The starting design was a 63-residue helical minibinder that rested against a glutaredoxin from Halothiobacillus through helices 1, 2 and 4 and its C-terminal tail. All structures and binding outcomes here came from computation, not measurement.

Target sequence: MSEQTGSSSDTSSDVPIVEVYLSAFCPYCHFAKRLLKEQGLEFSTISVDFHSDRRAEMEQRSGRETVPQIFIGQTHVGGYDDLSALVSSGKLPALLEKERTRPHIQPNVQPDVHE

Starting design: SPERVFRMKMVGVLAMSRRMGLSIREAMGLFGMDDEEALERVLRFRRSPEAEEAVREYNRYYQ

The two are predicted to dock like this:
Amino acid sequence: MSEQTGSSSDTSSDVPIVEVYLSAFCPYCHFAKRLLKEQGLEFSTISVDFHSDRRAEMEQRSGRETVPQIFIGQTHVGGYDDLSALVSSGKLPALLEKERTRPHIQPNVQPDVHE
Amino acid sequence: SPERVFRMKMVGVLAMSRRMGLSIREAMGLFGMDDEEALERVLRFRRSPEAEEAVREYNRYYQ
Repeated sequence: MSEQTGSSSDTSSDVPIVEVYLSAFCPYCHFAKRLLKEQGLEFSTISVDFHSDRRAEMEQRSGRETVPQIFIGQTHVGGYDDLSALVSSGKLPALLEKERTRPHIQPNVQPDVHE
Repeated sequence: SPERVFRMKMVGVLAMSRRMGLSIREAMGLFGMDDEEALERVLRFRRSPEAEEAVREYNRYYQ
């Protein structure tokens, strides 16, 4: 009679697969967010304004100094022009599927698995 | 600071006006700037000797 416990994880809503480094001083950052919304994608934002540590992190992950920088899972897409090209080429769905199904650590469910 | 934020917006206005072919007022809209005092400050900044270098620096980081 214990059918609703232990097997659920809510990680899908906590960490969207799409991450955007951005700045309030960059209109292309707004364009990137609008384009992602038009594609029906959830995303998290990382503001680099007045955060030298976040700017350094962006530079290390992307190899670039500019905002925006978009990541989908482990893939560095690039800036707005790169995202726009990815959408217009029709390659976005394949990338999303690849990153959503990437093999990695076993599910973090409780130990009642494996039969 | 408020002064640093406003200056960054003025530089962004000039950069975006050139890049996107917008009037100064249109580019100001991208940054939430819409009053006549702000317009006068942007136009005065555009005439200053610092404007060209500031726009180059902006374009280096904001794309």

Binder V5, M8, K9 and F31 surrounded target F25, while binder M16, L30 and F31 covered target P27. Binder Y58 hydrogen-bonded to the backbone of target F25, R60 formed a salt bridge with target E65, and Y61 and Q63 made backbone hydrogen bonds with target V67. Each new design mutated the best one so far, the incumbent, and was compared with it.

All told, the N59->F variant was predicted to bind more weakly. Binder N59, in helix 4, had no steady target contact, and the variant could not be placed confidently, so the contacts left the loss unexplained.

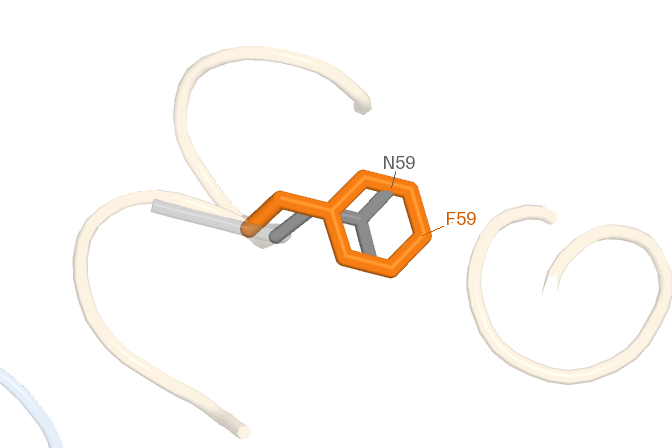
N59->F, with no target residue near enough to draw; close-ups show the old side chain in gray, the new in orange and target residues in blue. These views use one predicted model apiece and draw its polar contacts as dashes; the description keeps to bonds found in a majority of the models.

V5->E was roughly binding-neutral in the prediction. Binder V5, in helix 1, had packed against target F25. The glutamate's placement was uncertain, but a charge there carried no evident cost. The incumbent stayed.

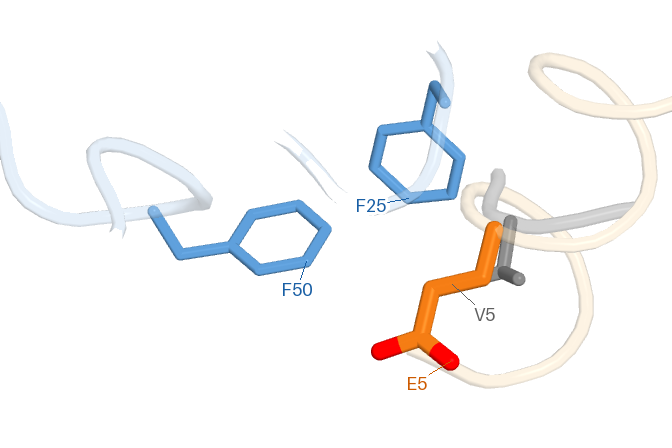
V5->E beside target F25 and F50.

Predicted affinity decreased following M16->A. The helix 1 methionine had lain across target P27 and Y28. No reliable pose emerged, but alanine was probably too short to cover that surface.

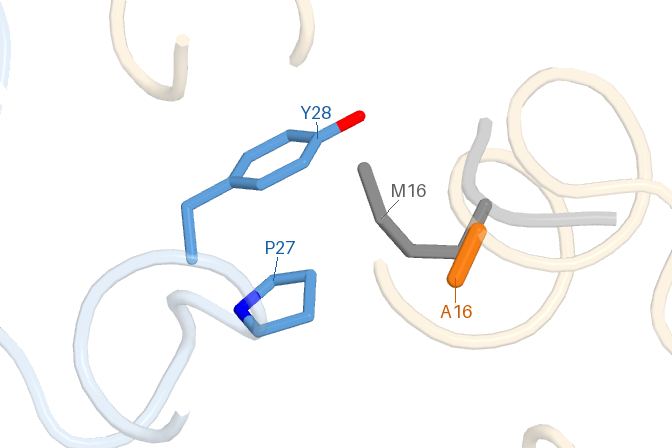
M16->A beside target P27 and Y28.

For V5->L, computed binding was lower. Leucine offered more nonpolar surface than the valine that touched target F25, yet gave no dependable pose. Since glutamate had been tolerated, hydrophobicity alone did not seem to govern this position.

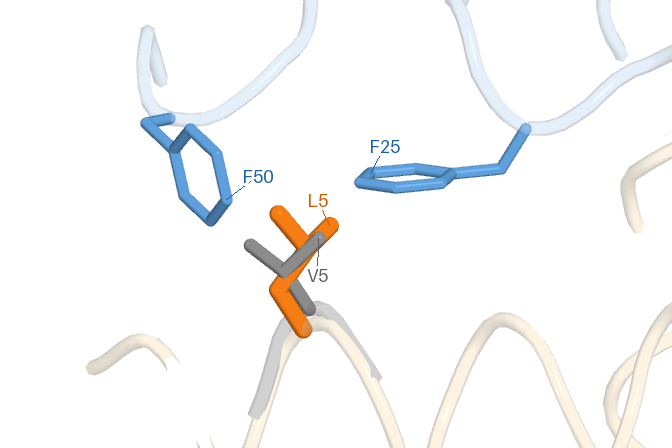
V5->L, laid onto the earlier design's pose, beside target F25 and F50.

Y62->D appeared detrimental to modelled binding. The tail tyrosine had nestled among target S23, F25, C26 and V67. The variant's pose was unresolved, but a small, charged aspartate would be a poor substitute for a ring in this largely nonpolar site.

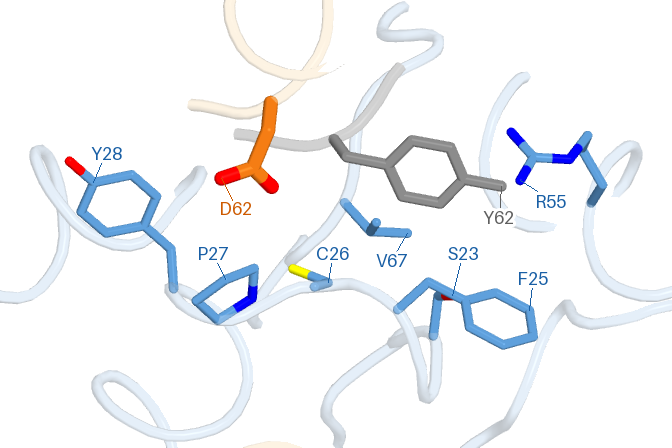
Y62->D among target residues including S23, F25, C26 and V67.

The M16->Q variant's affinity was estimated to be higher than the incumbent's. Glutamine kept the contact with target P27 and gave up target Y28, which binder M20 picked up. Together with the alanine result, this suggested that the position needed reach but could take a polar tip. M16->Q was carried forward.

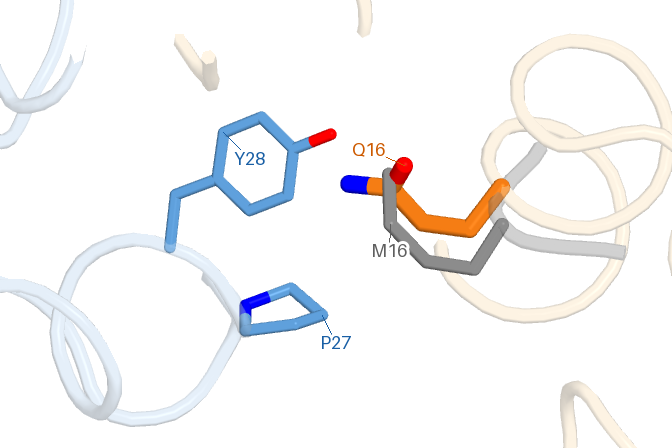
M16->Q beside target P27 and Y28.

The M8->V variant was predicted to bind more strongly. Like methionine, valine in helix 1 packed against target F25, and binder Q63 gained a contact with target G79. A compact, less flexible side chain may have fitted the ring better. M8->V joined the incumbent.

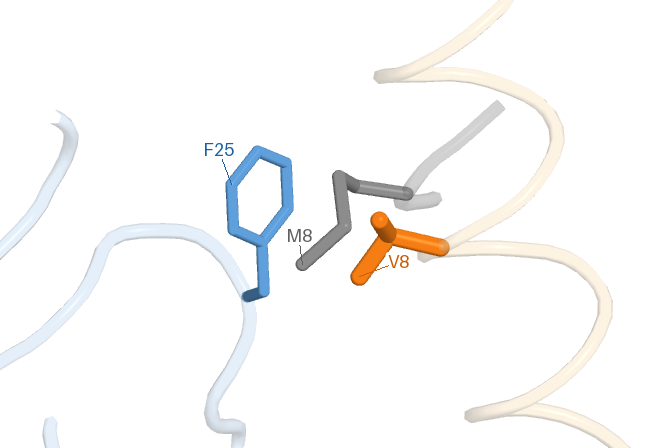
M8->V beside target F25.

Y61->W was a predicted loss for binding. The helix 4 tryptophan preserved tyrosine's contacts with target R55 and E65 and its backbone hydrogen bond with target V67, but binder Q63 lost target G79. The larger ring added no partners and may have nudged the tail.

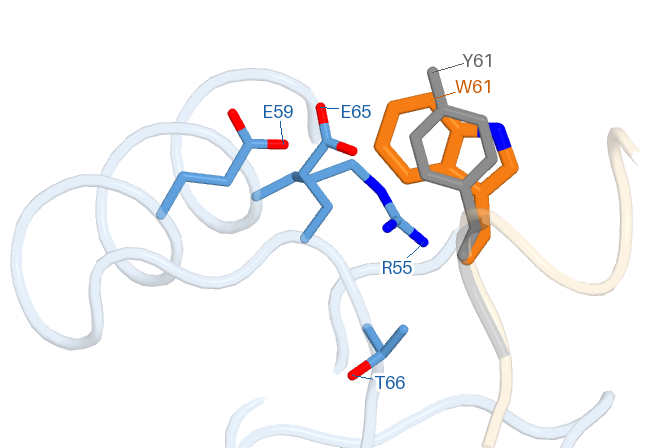
Y61->W near target R55, E59, E65 and T66.

Computed affinity fell sharply following R19->K. The helix 1 arginine had leaned on target Y28, and the lysine variant had no trustworthy pose. The contacts did not explain so large a loss from a mutation that kept the charge.

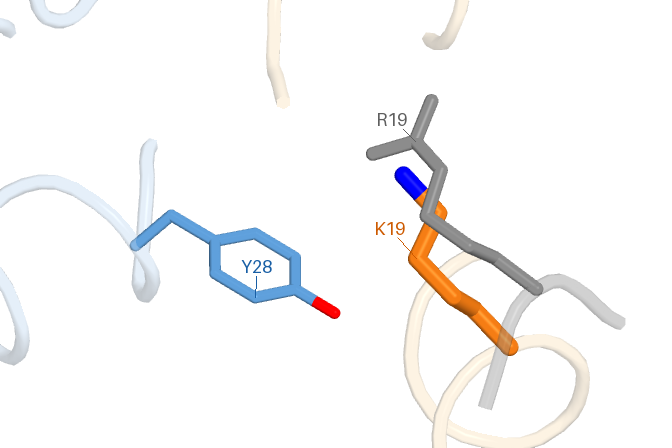
R19->K beside target Y28.

For L30->E + F31->E, predicted binding was much lower. Both helix 2 residues had rested on target P27, and the variant could not be positioned reliably. Two carboxylates would suit a nonpolar proline ring poorly, although this design could not apportion the loss between them.

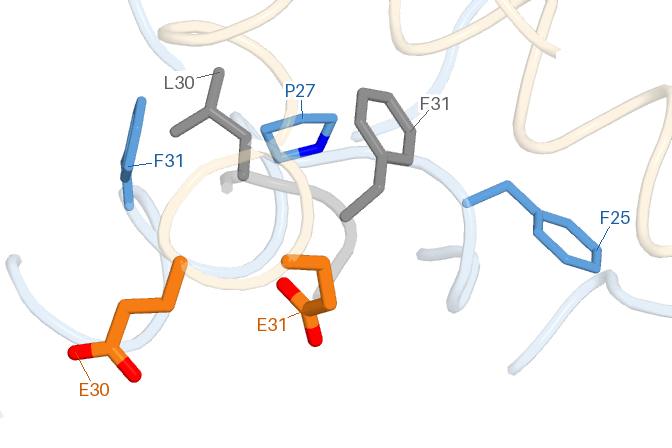
L30->E + F31->E, laid onto the earlier design's pose, beside target F25, P27 and F31.

V13->A + N59->F appeared beneficial to modelled binding. Position 13, in helix 1, had no steady target contact before or after, and position 59 only grazed target T66 in both forms. Binder Y62 gained target C26, while Q63 lost target G79. An indirect adjustment was plausible, but neither mutation could be credited: V13->A was never tried alone, and N59->F alone had fared worse in the starting design. Both were carried forward.

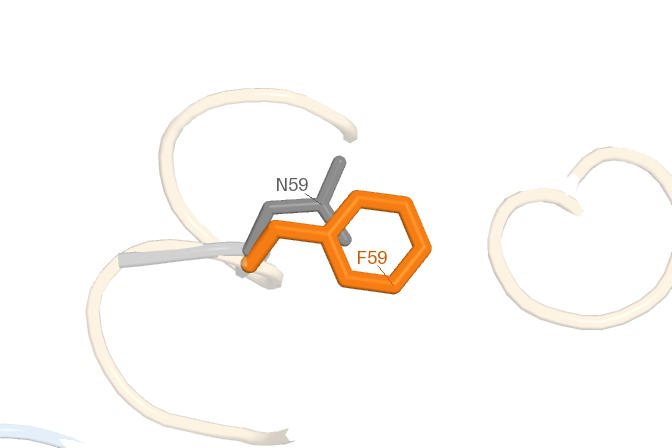
N59->F from the paired mutation, with no target residue near enough to draw.

The L30->W variant's affinity was estimated to be lower than the incumbent's. Tryptophan retained leucine's contact with target P27 and also reached target F31. The extra contact did not pay off, perhaps because the bulky ring fitted less well.

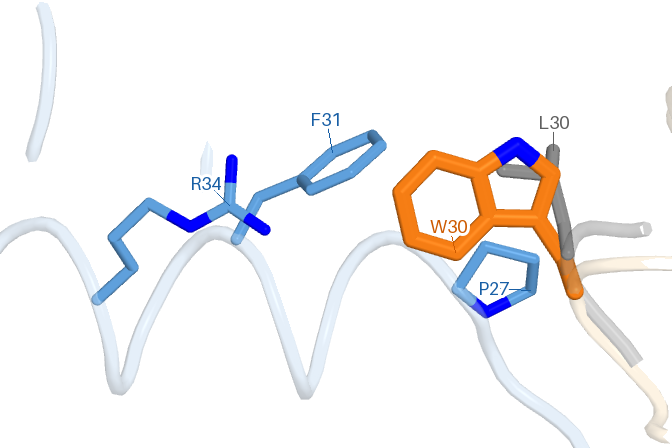
L30->W near target P27, F31 and R34.

The F31->V variant was predicted to bind far more weakly. Binder F31 had bridged target F25 and P27, whereas valine touched only P27. The position apparently needed a side chain large enough to span both rings.

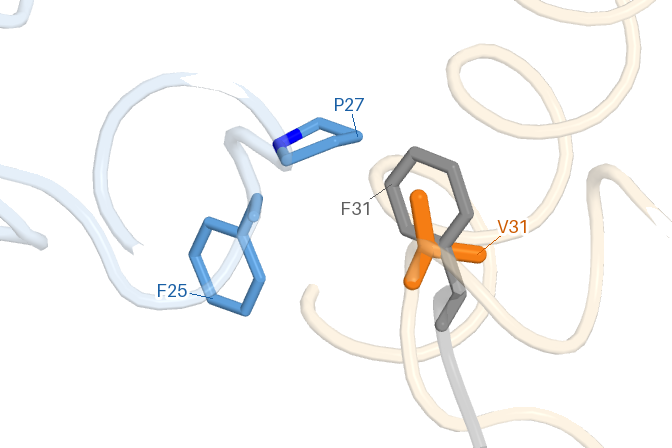
Binder F31->V beside target F25 and P27.

Y58->H + Y61->L was a large predicted loss for binding. Binder Y58 had hydrogen-bonded to the backbone of target F25, while Y61 had packed against target R55 and paired with the V67 backbone. No confident placement was found. Histidine may have been too short for the hydrogen bond, or leucine a poor replacement for the ring; the two effects were not separated.

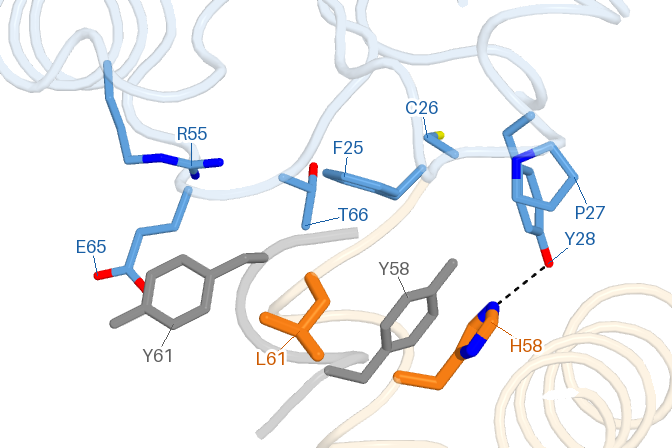
Y58->H + Y61->L near target residues including F25, R55, E65 and T66.

Modelled affinity dropped steeply following V8->E. Valine had sat against target F25, and the glutamate variant's pose was uncertain. Both methionine and valine had packed there, so a charge against the ring was the likely problem.

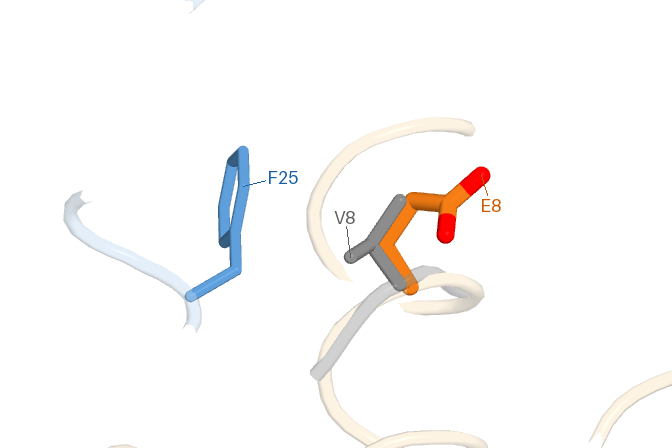
V8->E, laid onto the earlier design's pose, beside target F25.

For R19->K, now made in the incumbent carrying V13->A + N59->F, predicted binding was higher. Lysine kept arginine's contact with target Y28, and binder M20 gained one with target F31. The reversal from the earlier attempt suggested a dependence on the surrounding sequence, or uncertainty in the predictions, more than a general preference for lysine. R19->K was carried forward.

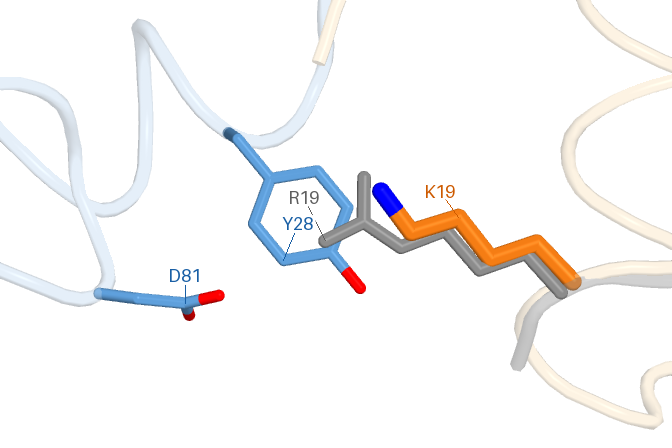
R19->K near target Y28 and D81.

L30->K appeared strongly detrimental to computed binding. Leucine had covered target P27, and the lysine variant yielded no dependable pose. Placing a charge on this nonpolar patch was probably costly, consistent with the earlier double glutamate design.

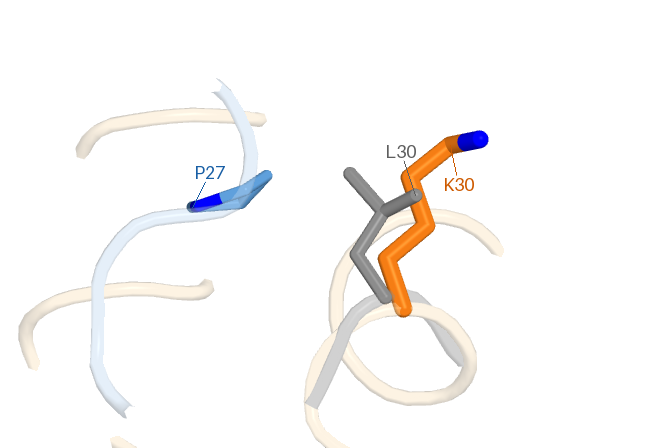
L30->K, laid onto the earlier design's pose, beside target P27.

The Q63->R variant's affinity was estimated to be far below the incumbent's. By this point the binder's terminal glutamine packed against target P68 and Y80 and hydrogen-bonded to target D81 and the Y80 backbone. Arginine lost all of these, touching target T66 instead and keeping the backbone bond with target V67. Although its charge complemented D81, it was probably too long for the niche.

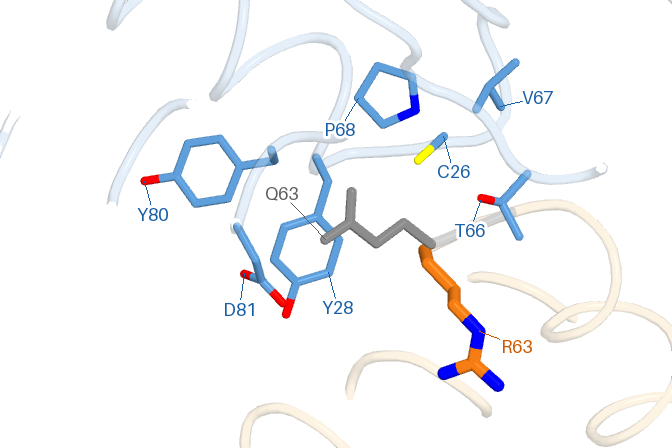
Q63->R among target residues including T66, V67, P68, Y80 and D81.

The F31->E variant was predicted to bind much more weakly. It removed the binder ring spanning target F25 and P27 and could not be placed with confidence. As with valine, lost nonpolar coverage was the likely cause, here compounded by a charge.

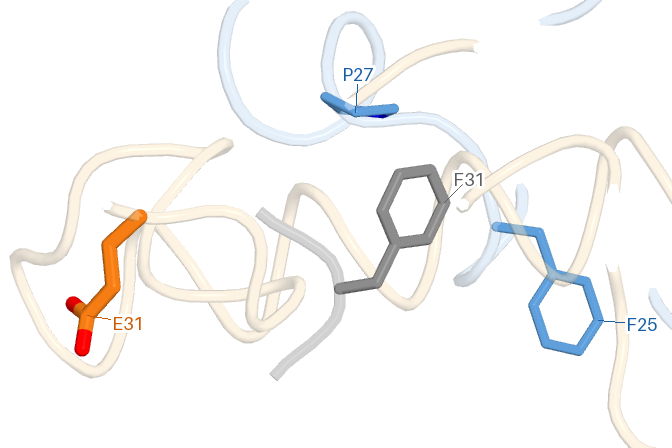
Binder F31->E, laid onto the earlier design's pose, beside target F25 and P27.

The best design overall carried M8->V + V13->A + M16->Q + R19->K + N59->F. It had a confidently modelled interface and was predicted to bind far better than the starting design.

Final design: SPERVFRVKMVGALAQSRKMGLSIREAMGLFGMDDEEALERVLRFRRSPEAEEAVREYFRYYQ

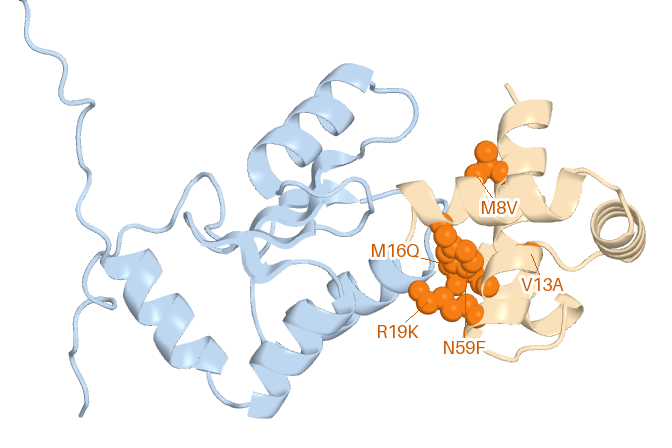
The final complex, with the target in pale blue, the binder in pale orange and side chains that differ from the start as orange spheres.

The predictions favored close nonpolar packing around target F25 and P27: a compact valine at binder position 8, leucine at 30 and a phenylalanine at 31 that spanned both rings. Binder position 16 did best with glutamine, long enough to reach target P27, while K19 and M20 covered target Y28, though lysine's advantage held in only one background. At the C-terminal end, the predictions favored a tyrosine at binder position 62 against target F25, C26 and V67, and a glutamine at 63 hydrogen-bonding to target Y80 and D81. They also favored keeping binder Y58 and Y61, the former bonded to the backbone of target F25 and the latter to that of V67.

The predictions disfavored charges at binder positions 8, 30, 31, 62 and 63, small side chains at 16 and 31, and extra bulk from tryptophan at 30 or 61 or leucine at 5. V13->A + N59->F was supported only as a pair.